User: What is the target, and where does the antibody sit on it?

Advisor: It is a LysR family transcriptional regulator from Weissella, possibly just one domain. The site is mostly helical, with hydrophobic and basic side chains leading to a glutamate-rich patch and a loop.

User: Here is the target: MNLKDLTYFAALAEQKQFTAVSEQFGVTQPTISYALKRLEEEFESALIVRDTTKKSVVLTKTGQLVYELAVKIRREIAFTKEEVALQSIEKLRFGLPPIIGMYYFRDLLKKIGRVRTIALFGDG
And the starting antibody Fv: VH: EVKLVESGGGLVKPGGSLKLSCAASGFPSKHYRMSWVRQTADKRLEWVASIFTPESIEYSGSVKGRFTISRDIARNILYLQMSSLRSEDTAMYYCARERRGTFALDYWGQGTLVTVSA VL: DVVVTQTPLSLPVSLGDQASISCRSSQSLQLDEDEYILEWYLQKPGQSPKLLIYKASNRASGVPDRFSGSGSGTDFTLKISRVEAEDLGVYYCFQGFHKPETFGGGTKLEIK

The predicted pose of the binder on its target:
């Protein structure tokens, strides 16, 4: 099991079509099927049931749990990337409380452009 | 040690039925995808069917609708129920274990011969 | 269906020779940057097939290092650096990456 497997599975759960996921990531459909195979081996349970009539997927009970895990991991990664980006902005020294400063500062940067702010306040 | 033993082969007339068994020992087969592979007299190999869970069963197009793969988890036995048999189903039938994380068949049984002849 | 085509069909050799068997897939077997989903099997006379190589280049347990697999995309090769009598039999390539799973037609390695 790896992060790519969870990413592909989350997309499969959301889009319900192997074709749509393969197009979204620019990979082959067998690549998506293989990711699913590795996850099903990891959790020793089927994660989907294929509806042959509609040619779509439905999550099993285990599949729903793995989807919730995948979504949580996706959110944690996004949050961590934002924290890393905000470390560069801490040099601006606005003097706001850390949590409140982050929210106000992010809104302000949206309005005036992030790249120029870093260059304007950067020490070197 | 890992061991797979097929049984249930024999001579049958076209349109007939047979049930093959594969007794697995030395590993808990429920954790592995198991497959049936057949070999015709010209030595060609053909994948027939695979099972991991009841929701994860696959058949080759040549046998779909005529063959049913199943397993008895408690007895560690894999089955292949064959019906509407044709002369082209004549082959040595192997059961095989799939190596986890791959498509590789890392252990094979000795095979059981099925002959479909008038 | 994805076709895997083996050449040659028969490969006569002398003991100690190098042998090379080709497998060509009608579609790419590439999973990742350097992962290819192709297997090689050997069936010795009177025996069932036995796994030699998985994922194009990984030797299965107990397989001598004179066997090596290589290739990428659609073209794959099995090499035997010094053929021994125990290497004789029929070699098959196999792909399970595309459904349905398919085997090559086999290459018979035999003594001249």
């Amino acid at each position: 099991m790896n992060l790519k497997d969870l990413t592909y599975f989350a997309a499969l759960a959301e889009q319900k079509q192997f074709t749509a996921v393969s197009e979204q990531f620019g990979v082959t459909q067998p690549t998506i099927s293989y990711a699913l195979k590795r996850l099903e081996e990891e959790f020793e349970s089927a994660l989907i049931v294929r509806d042959t009539t509609k040619k779509s997927v439905v999550l099993t009970k285990t599949g729903q749990l793995v989807y919730e895990l995948a979504v949580k991991i996706r959110r944690e990664i996004a949050f961590t990337k934002e924290e890393v980006a905000l470390q560069s902005i801490e040099k601006l020294r606005f003097g706001l409380p850390p949590i409140i400063g982050m929210y106000y500062f992010r809104d302000l940067l949206k309005k005036i452009g992030r790249v120029r702010t870093i260059a304007l306040f950067g020490d070197g | 040690e890992v061991k797979l033993v097929e049984s249930g082969g024999g001579l049958v007339k076209p349109g007939g039925s047979l049930k093959l068994s594969c007794a697995a020992s030395g590993f808990p087969s429920k954790h592995y995808r198991m497959s049936w592979v057949r070999q015709t007299a010209d030595k060609r190999l053909e994948w027939v069917a695979s099972i991991f869970t009841p929701e994860s069963i696959e058949y080759s197009g040549s046998v779909k609708g005529r063959f049913t793969i199943s397993r008895d988890i408690a007895r560690n036995i894999l089955y292949l129920q064959m019906s509407s048999l044709r002369s082209e189903d004549t082959a040595m039938y192997y059961c095989a274990r799939e190596r986890r994380g791959t498509f590789a068949l890392d252990y094979w049984g000795q095979g059981t011969l099925v002959t479909v002849s008038a | 269906d994805v076709v895997v085509t083996q050449t040659p069909l028969s490969l006569p050799v002398s003991l100690g020779d190098q042998a090379s068997i080709s497998c060509r897939s009608s579609q790419s077997l590439q999973l990742d940057e350097d992962e290819y989903i192709l297997e090689w099997y050997l069936q010795k006379p009177g025996q069932s097939p036995k796994l030699l190589i998985y994922k194009a280049s990984n030797r299965a347990s107990g397989v001598p290092d004179r066997f090596s697999g290589s290739g990428s995309g659609t073209d794959f090769t099995l090499k035997i650096s010094r053929v021994e009598a125990e290497d004789l039999g029929v070699y098959y390539c196999f792909q399970g990456f595309h459904k349905p799973e398919t085997f090559g037609g086999g290459t018979k390695l035999e003594i001249k």
How should I read the results?

Advisor: Every structure and binding effect here is computed, and none is measured. Numbering is sequential along each chain. Antibody residues are marked heavy or light, and the others are the target's.

User: What's the verdict on light F97G?

Advisor: Unfavourable, with weaker predicted binding. This CDR-L3 phenylalanine rests against P30, T31 and Y34. Glycine offers only a backbone hydrogen bond to S33, and the pose shifts. New contacts elsewhere apparently cannot replace the ring, so the start remains the working design.

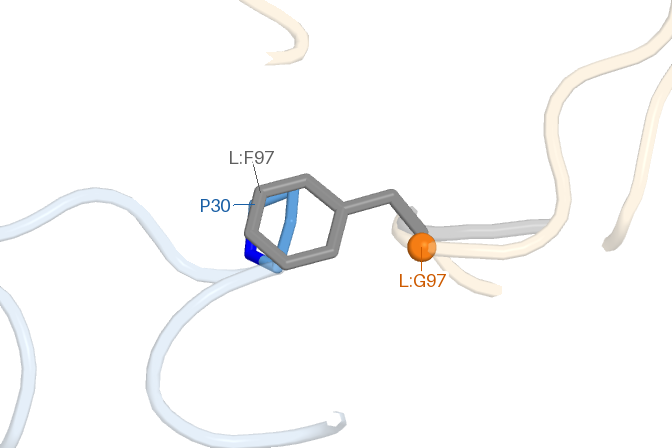
Light F97G near target P30, with the old binder overlaid on the new pose, the old side chain gray, the new residue orange and the target's residues blue. These views use one predicted model apiece and draw its polar contacts as dashes; the discussion ignores those that don't recur across predictions.

User: Does binding go down after heavy T102Q?

Advisor: No, it is predicted to stay about level. Both residues hydrogen-bond to K37 through their CDR-H3 backbone, which probably makes the side chain secondary. Threonine stays.

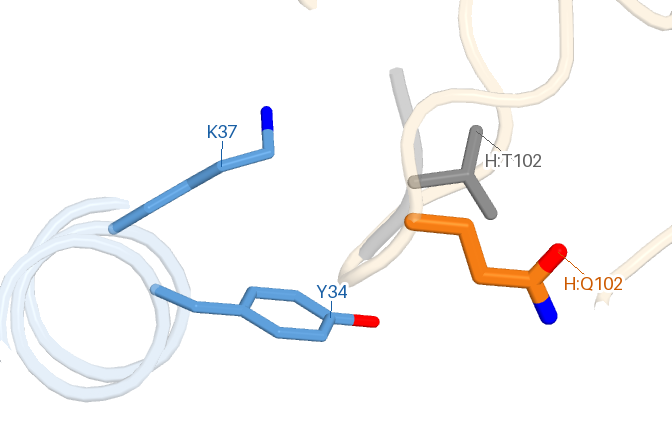
Heavy T102Q beside target Y34 and K37.

User: Where does light L31M land relative to the working design?

Advisor: Below it in predicted binding, so leucine stays. Both pack against T31 and Y34 from CDR-L1, leaving the drop unexplained by contacts. Methionine's flexibility may be a cost.

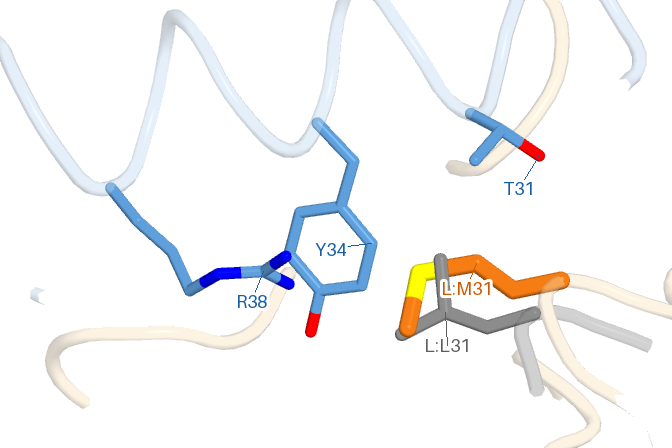
Light L31M beside target T31, Y34 and R38.

User: Does heavy F103Y sacrifice binding strength?

Advisor: No, modelled strength improves, and this mutant becomes the working design. Either CDR-H3 ring lies against Y34 and K37. The added hydroxyl may suit these partly polar neighbours, though no new contact accounts for the gain.

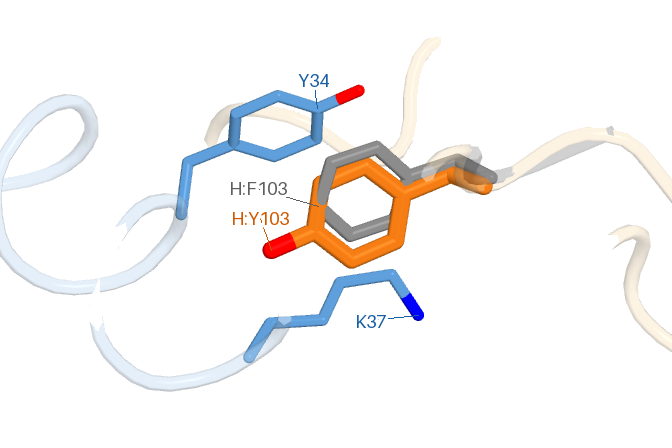
Heavy F103Y beside target Y34 and K37.

User: Tell me whether heavy R33W/T53N/G101Q with light F97L gains or loses affinity.

Advisor: It loses a great deal of predicted affinity and is set aside. Heavy W33 replaces a like-charge encounter with K37 by packing, while heavy N53 only grazes E44 and S45. Heavy Q101 reaches M1, R38 and E41 but lacks glycine's backbone bond to Y34, and neighbouring heavy R100 and T102 each lose a hydrogen bond. Light L97 keeps P30 but gives up T31. A disturbed CDR-H3 is plausible, but no single swap can be blamed.

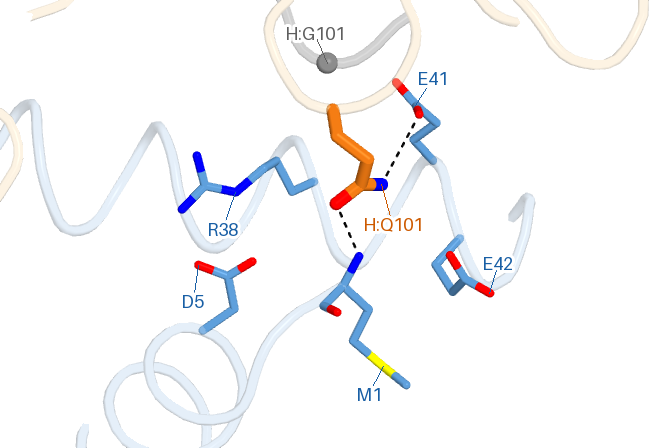
Heavy G101Q with target M1, D5, R38, E41 and E42.

User: Would heavy F52Y/T53Y with light L31I/F97Y strengthen the grip?

Advisor: No, the predicted grip is far weaker, and none of these swaps is kept. The original residues pack at both ends of the site, including heavy F52 against E40, E41 and E44. The mutant cannot be placed reliably, so its contacts offer no explanation.

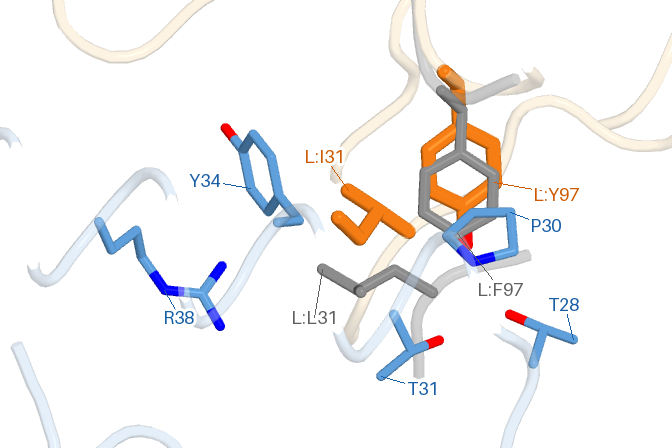
Light F97Y/L31I with target T28, P30, T31, Y34 and R38.

User: What's the verdict on light L31W?

Advisor: Unfavourable: predicted binding weakens, and leucine stays again. Tryptophan keeps T31 and Y34 and adds K4, Y8 and R38, while distant heavy T53 comes off S45. Together with methionine, this suggests that leucine's compact shape matters more than reach.

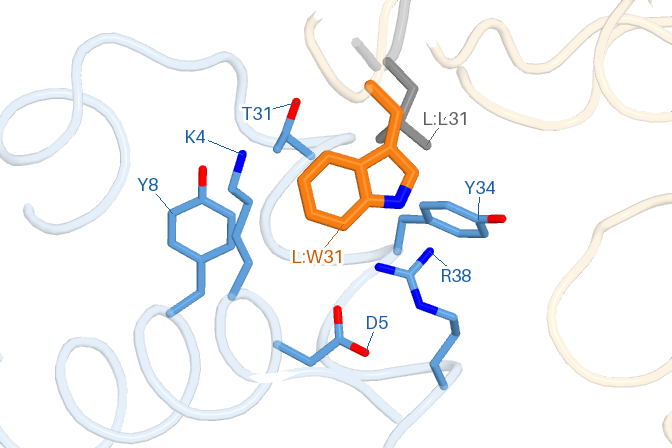
Light L31W among target K4, D5, Y8, T31, Y34 and R38.

User: Does binding drop with heavy R100H?

Advisor: Yes, sharply in the prediction. This CDR-H3 arginine packs against E41 and hydrogen-bonds to its backbone. Histidine keeps only the packing, and heavy E55 loses touch with A46. Shorter and mostly neutral, histidine probably suits the acidic patch less well.

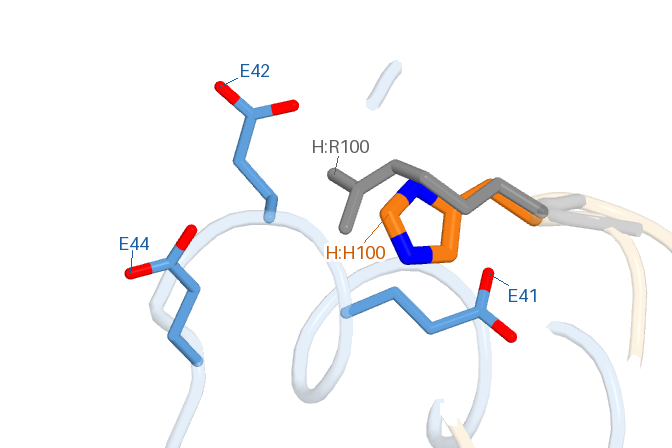
Heavy R100H near target E41, E42 and E44.

User: Where does heavy R100G land against the working design?

Advisor: Far below it in predicted binding. Glycine removes the charge and the whole side chain that meets E41, and no dependable pose emerges.

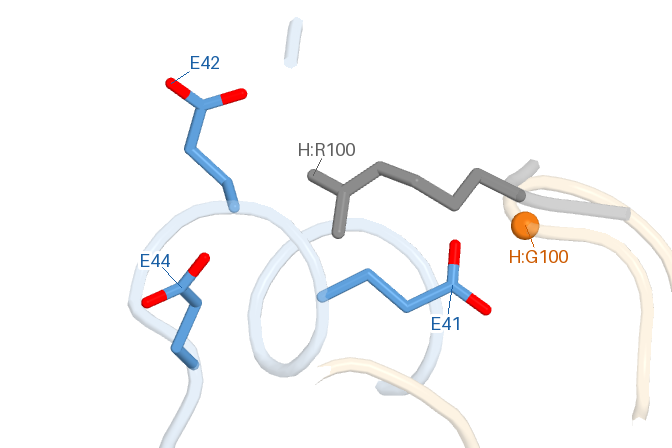
Heavy R100G near target E41, E42 and E44.

User: Does heavy R100Y cost binding strength?

Advisor: Yes, predicted strength falls steeply. Tyrosine packs against E41 but hydrogen-bonds to the backbone of E42 instead, and heavy E55 again leaves A46. All three replacements suggest that arginine's charge and reach matter here, so it stays.

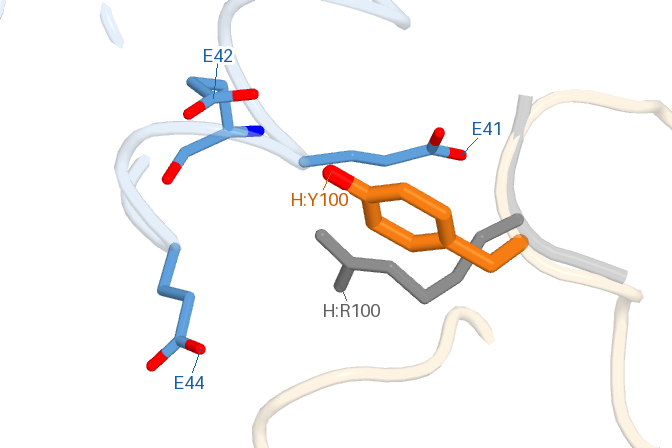
Heavy R100Y near target E41, E42 and E44.

User: Does heavy S56I gain or lose affinity?

Advisor: It gains predicted affinity and becomes the working design. The CDR-H2 serine hardly reaches E40, whereas isoleucine packs against E40 and A46. Even glutamate has a carbon stem that a hydrophobic group can cover. That seems to outweigh the packing lost by heavy T53, E55 and R100.

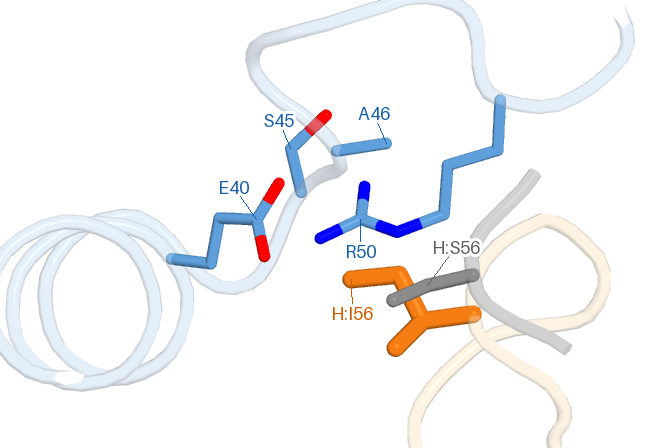
Heavy S56I with target E40, S45, A46 and R50.

User: Would heavy R33W/T53N with light H98F/E101G tighten the hold?

Advisor: Yes, it strengthens predicted binding, and all four swaps enter the working design. Heavy W33, in CDR-H1, removes a positive charge near K37 and packs against E41. Heavy N53 turns a glancing contact into a hydrogen bond with E44's backbone. Light 98 rests on P30 either way, and light 101 has no lasting target contact before or after. Heavy E55 regains A46 and heavy I56 reaches R50, although heavy R100 loses a salt bridge to E44.

No swap earns the credit alone. The heavy pair also appears in the earlier mutant containing heavy G101Q and light F97L, so its effect evidently depends on context or is outweighed there.

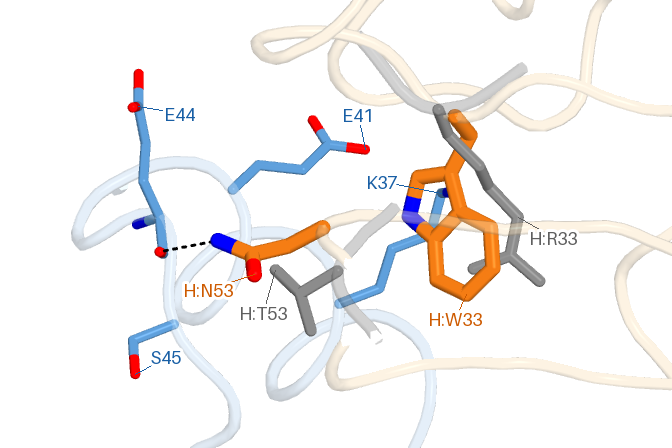
Heavy R33W/T53N with target K37, E41, E44 and S45.

User: What's the verdict on heavy E55L?

Advisor: Neutral, with predicted binding about unchanged. Leucine still packs against A46 but gives up glutamate's hydrogen bonds to S45 and the A46 backbone. Those bonds perhaps add little over bonds to water. Glutamate stays.

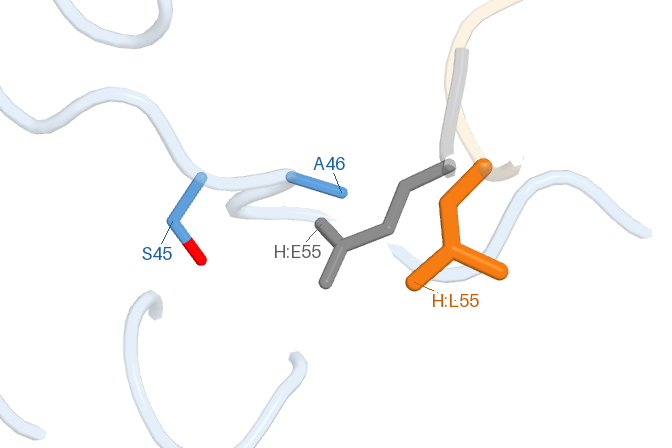
Heavy E55L beside target S45 and A46.

User: Does binding go down with heavy I56S?

Advisor: Yes, it is predicted to fall. Serine only brushes E40, A46 and R50, where isoleucine packs, and heavy E55 slips off A46. This reversal supports isoleucine's contribution in the new background too, and it stays.

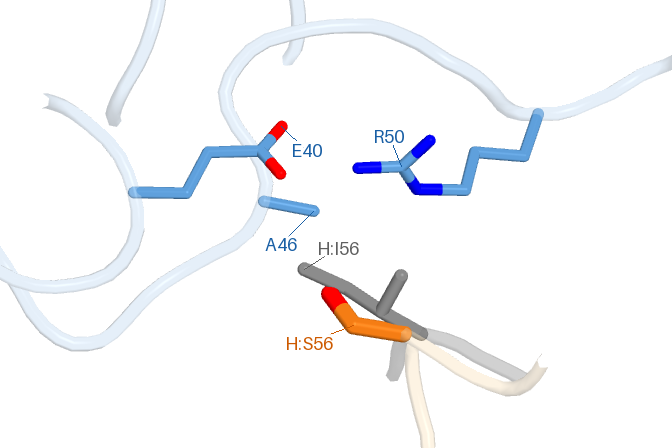
Heavy I56S with target E40, A46 and R50.

User: Where does heavy I56D/E98Q with light Q30E/F98H land?

Advisor: Far below the working design in predicted binding. Heavy D56 trades packing for a negative charge beside E40. Heavy Q98 loses the salt bridge to K37, though it also removes a like charge near E41. Light 30 remains marginal, and light H98 still meets P30. The heavy swaps are plausible causes, but neither is isolated.

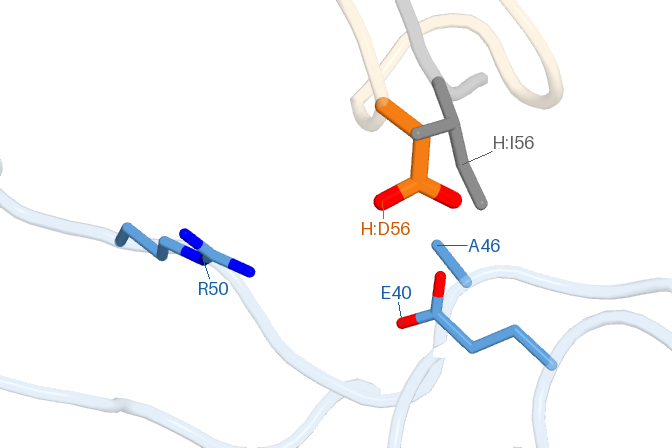
Heavy I56D with target E40, A46 and R50.

User: Which design is best overall?

Advisor: The one carrying heavy R33W/T53N/S56I/F103Y and light H98F/E101G. It has a confidently modelled interface and is predicted to bind far better than the start.

Its sequences are: VH: EVKLVESGGGLVKPGGSLKLSCAASGFPSKHYWMSWVRQTADKRLEWVASIFNPEIIEYSGSVKGRFTISRDIARNILYLQMSSLRSEDTAMYYCARERRGTYALDYWGQGTLVTVSA VL: DVVVTQTPLSLPVSLGDQASISCRSSQSLQLDEDEYILEWYLQKPGQSPKLLIYKASNRASGVPDRFSGSGSGTDFTLKISRVEAEDLGVYYCFQGFFKPGTFGGGTKLEIK

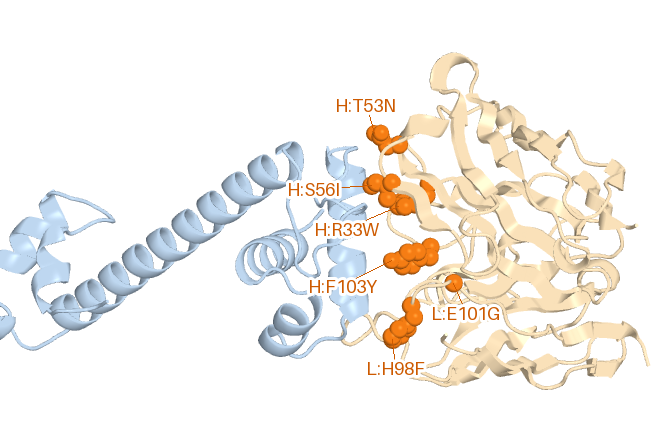
The whole final complex, with the target pale blue, the binder pale orange and side chains that differ from the start as orange spheres.

User: So what does this target want from a binder?

Advisor: The predictions favour compact hydrophobic and aromatic side chains around P30, T31 and Y34: light L31 and F97, plus heavy Y103, which also meets K37. At the acidic end they favour heavy R100 by E41, and heavy I56 across E40, A46 and R50.

Heavy W33 and N53 and light F98 and G101 are supported only as a group. Heavy F52, G101 and the heavy E98 salt bridge are sensible to keep, though they change only in combinations. Heavy 55 and 102 tolerate the swaps tried.

The predictions argue against replacing heavy R100, stripping the ring from light 97, putting a longer or bulkier residue at light 31, or shrinking heavy 56 to serine. An acid beside E40 also looks risky, and extra contacts alone do not ensure better predicted binding.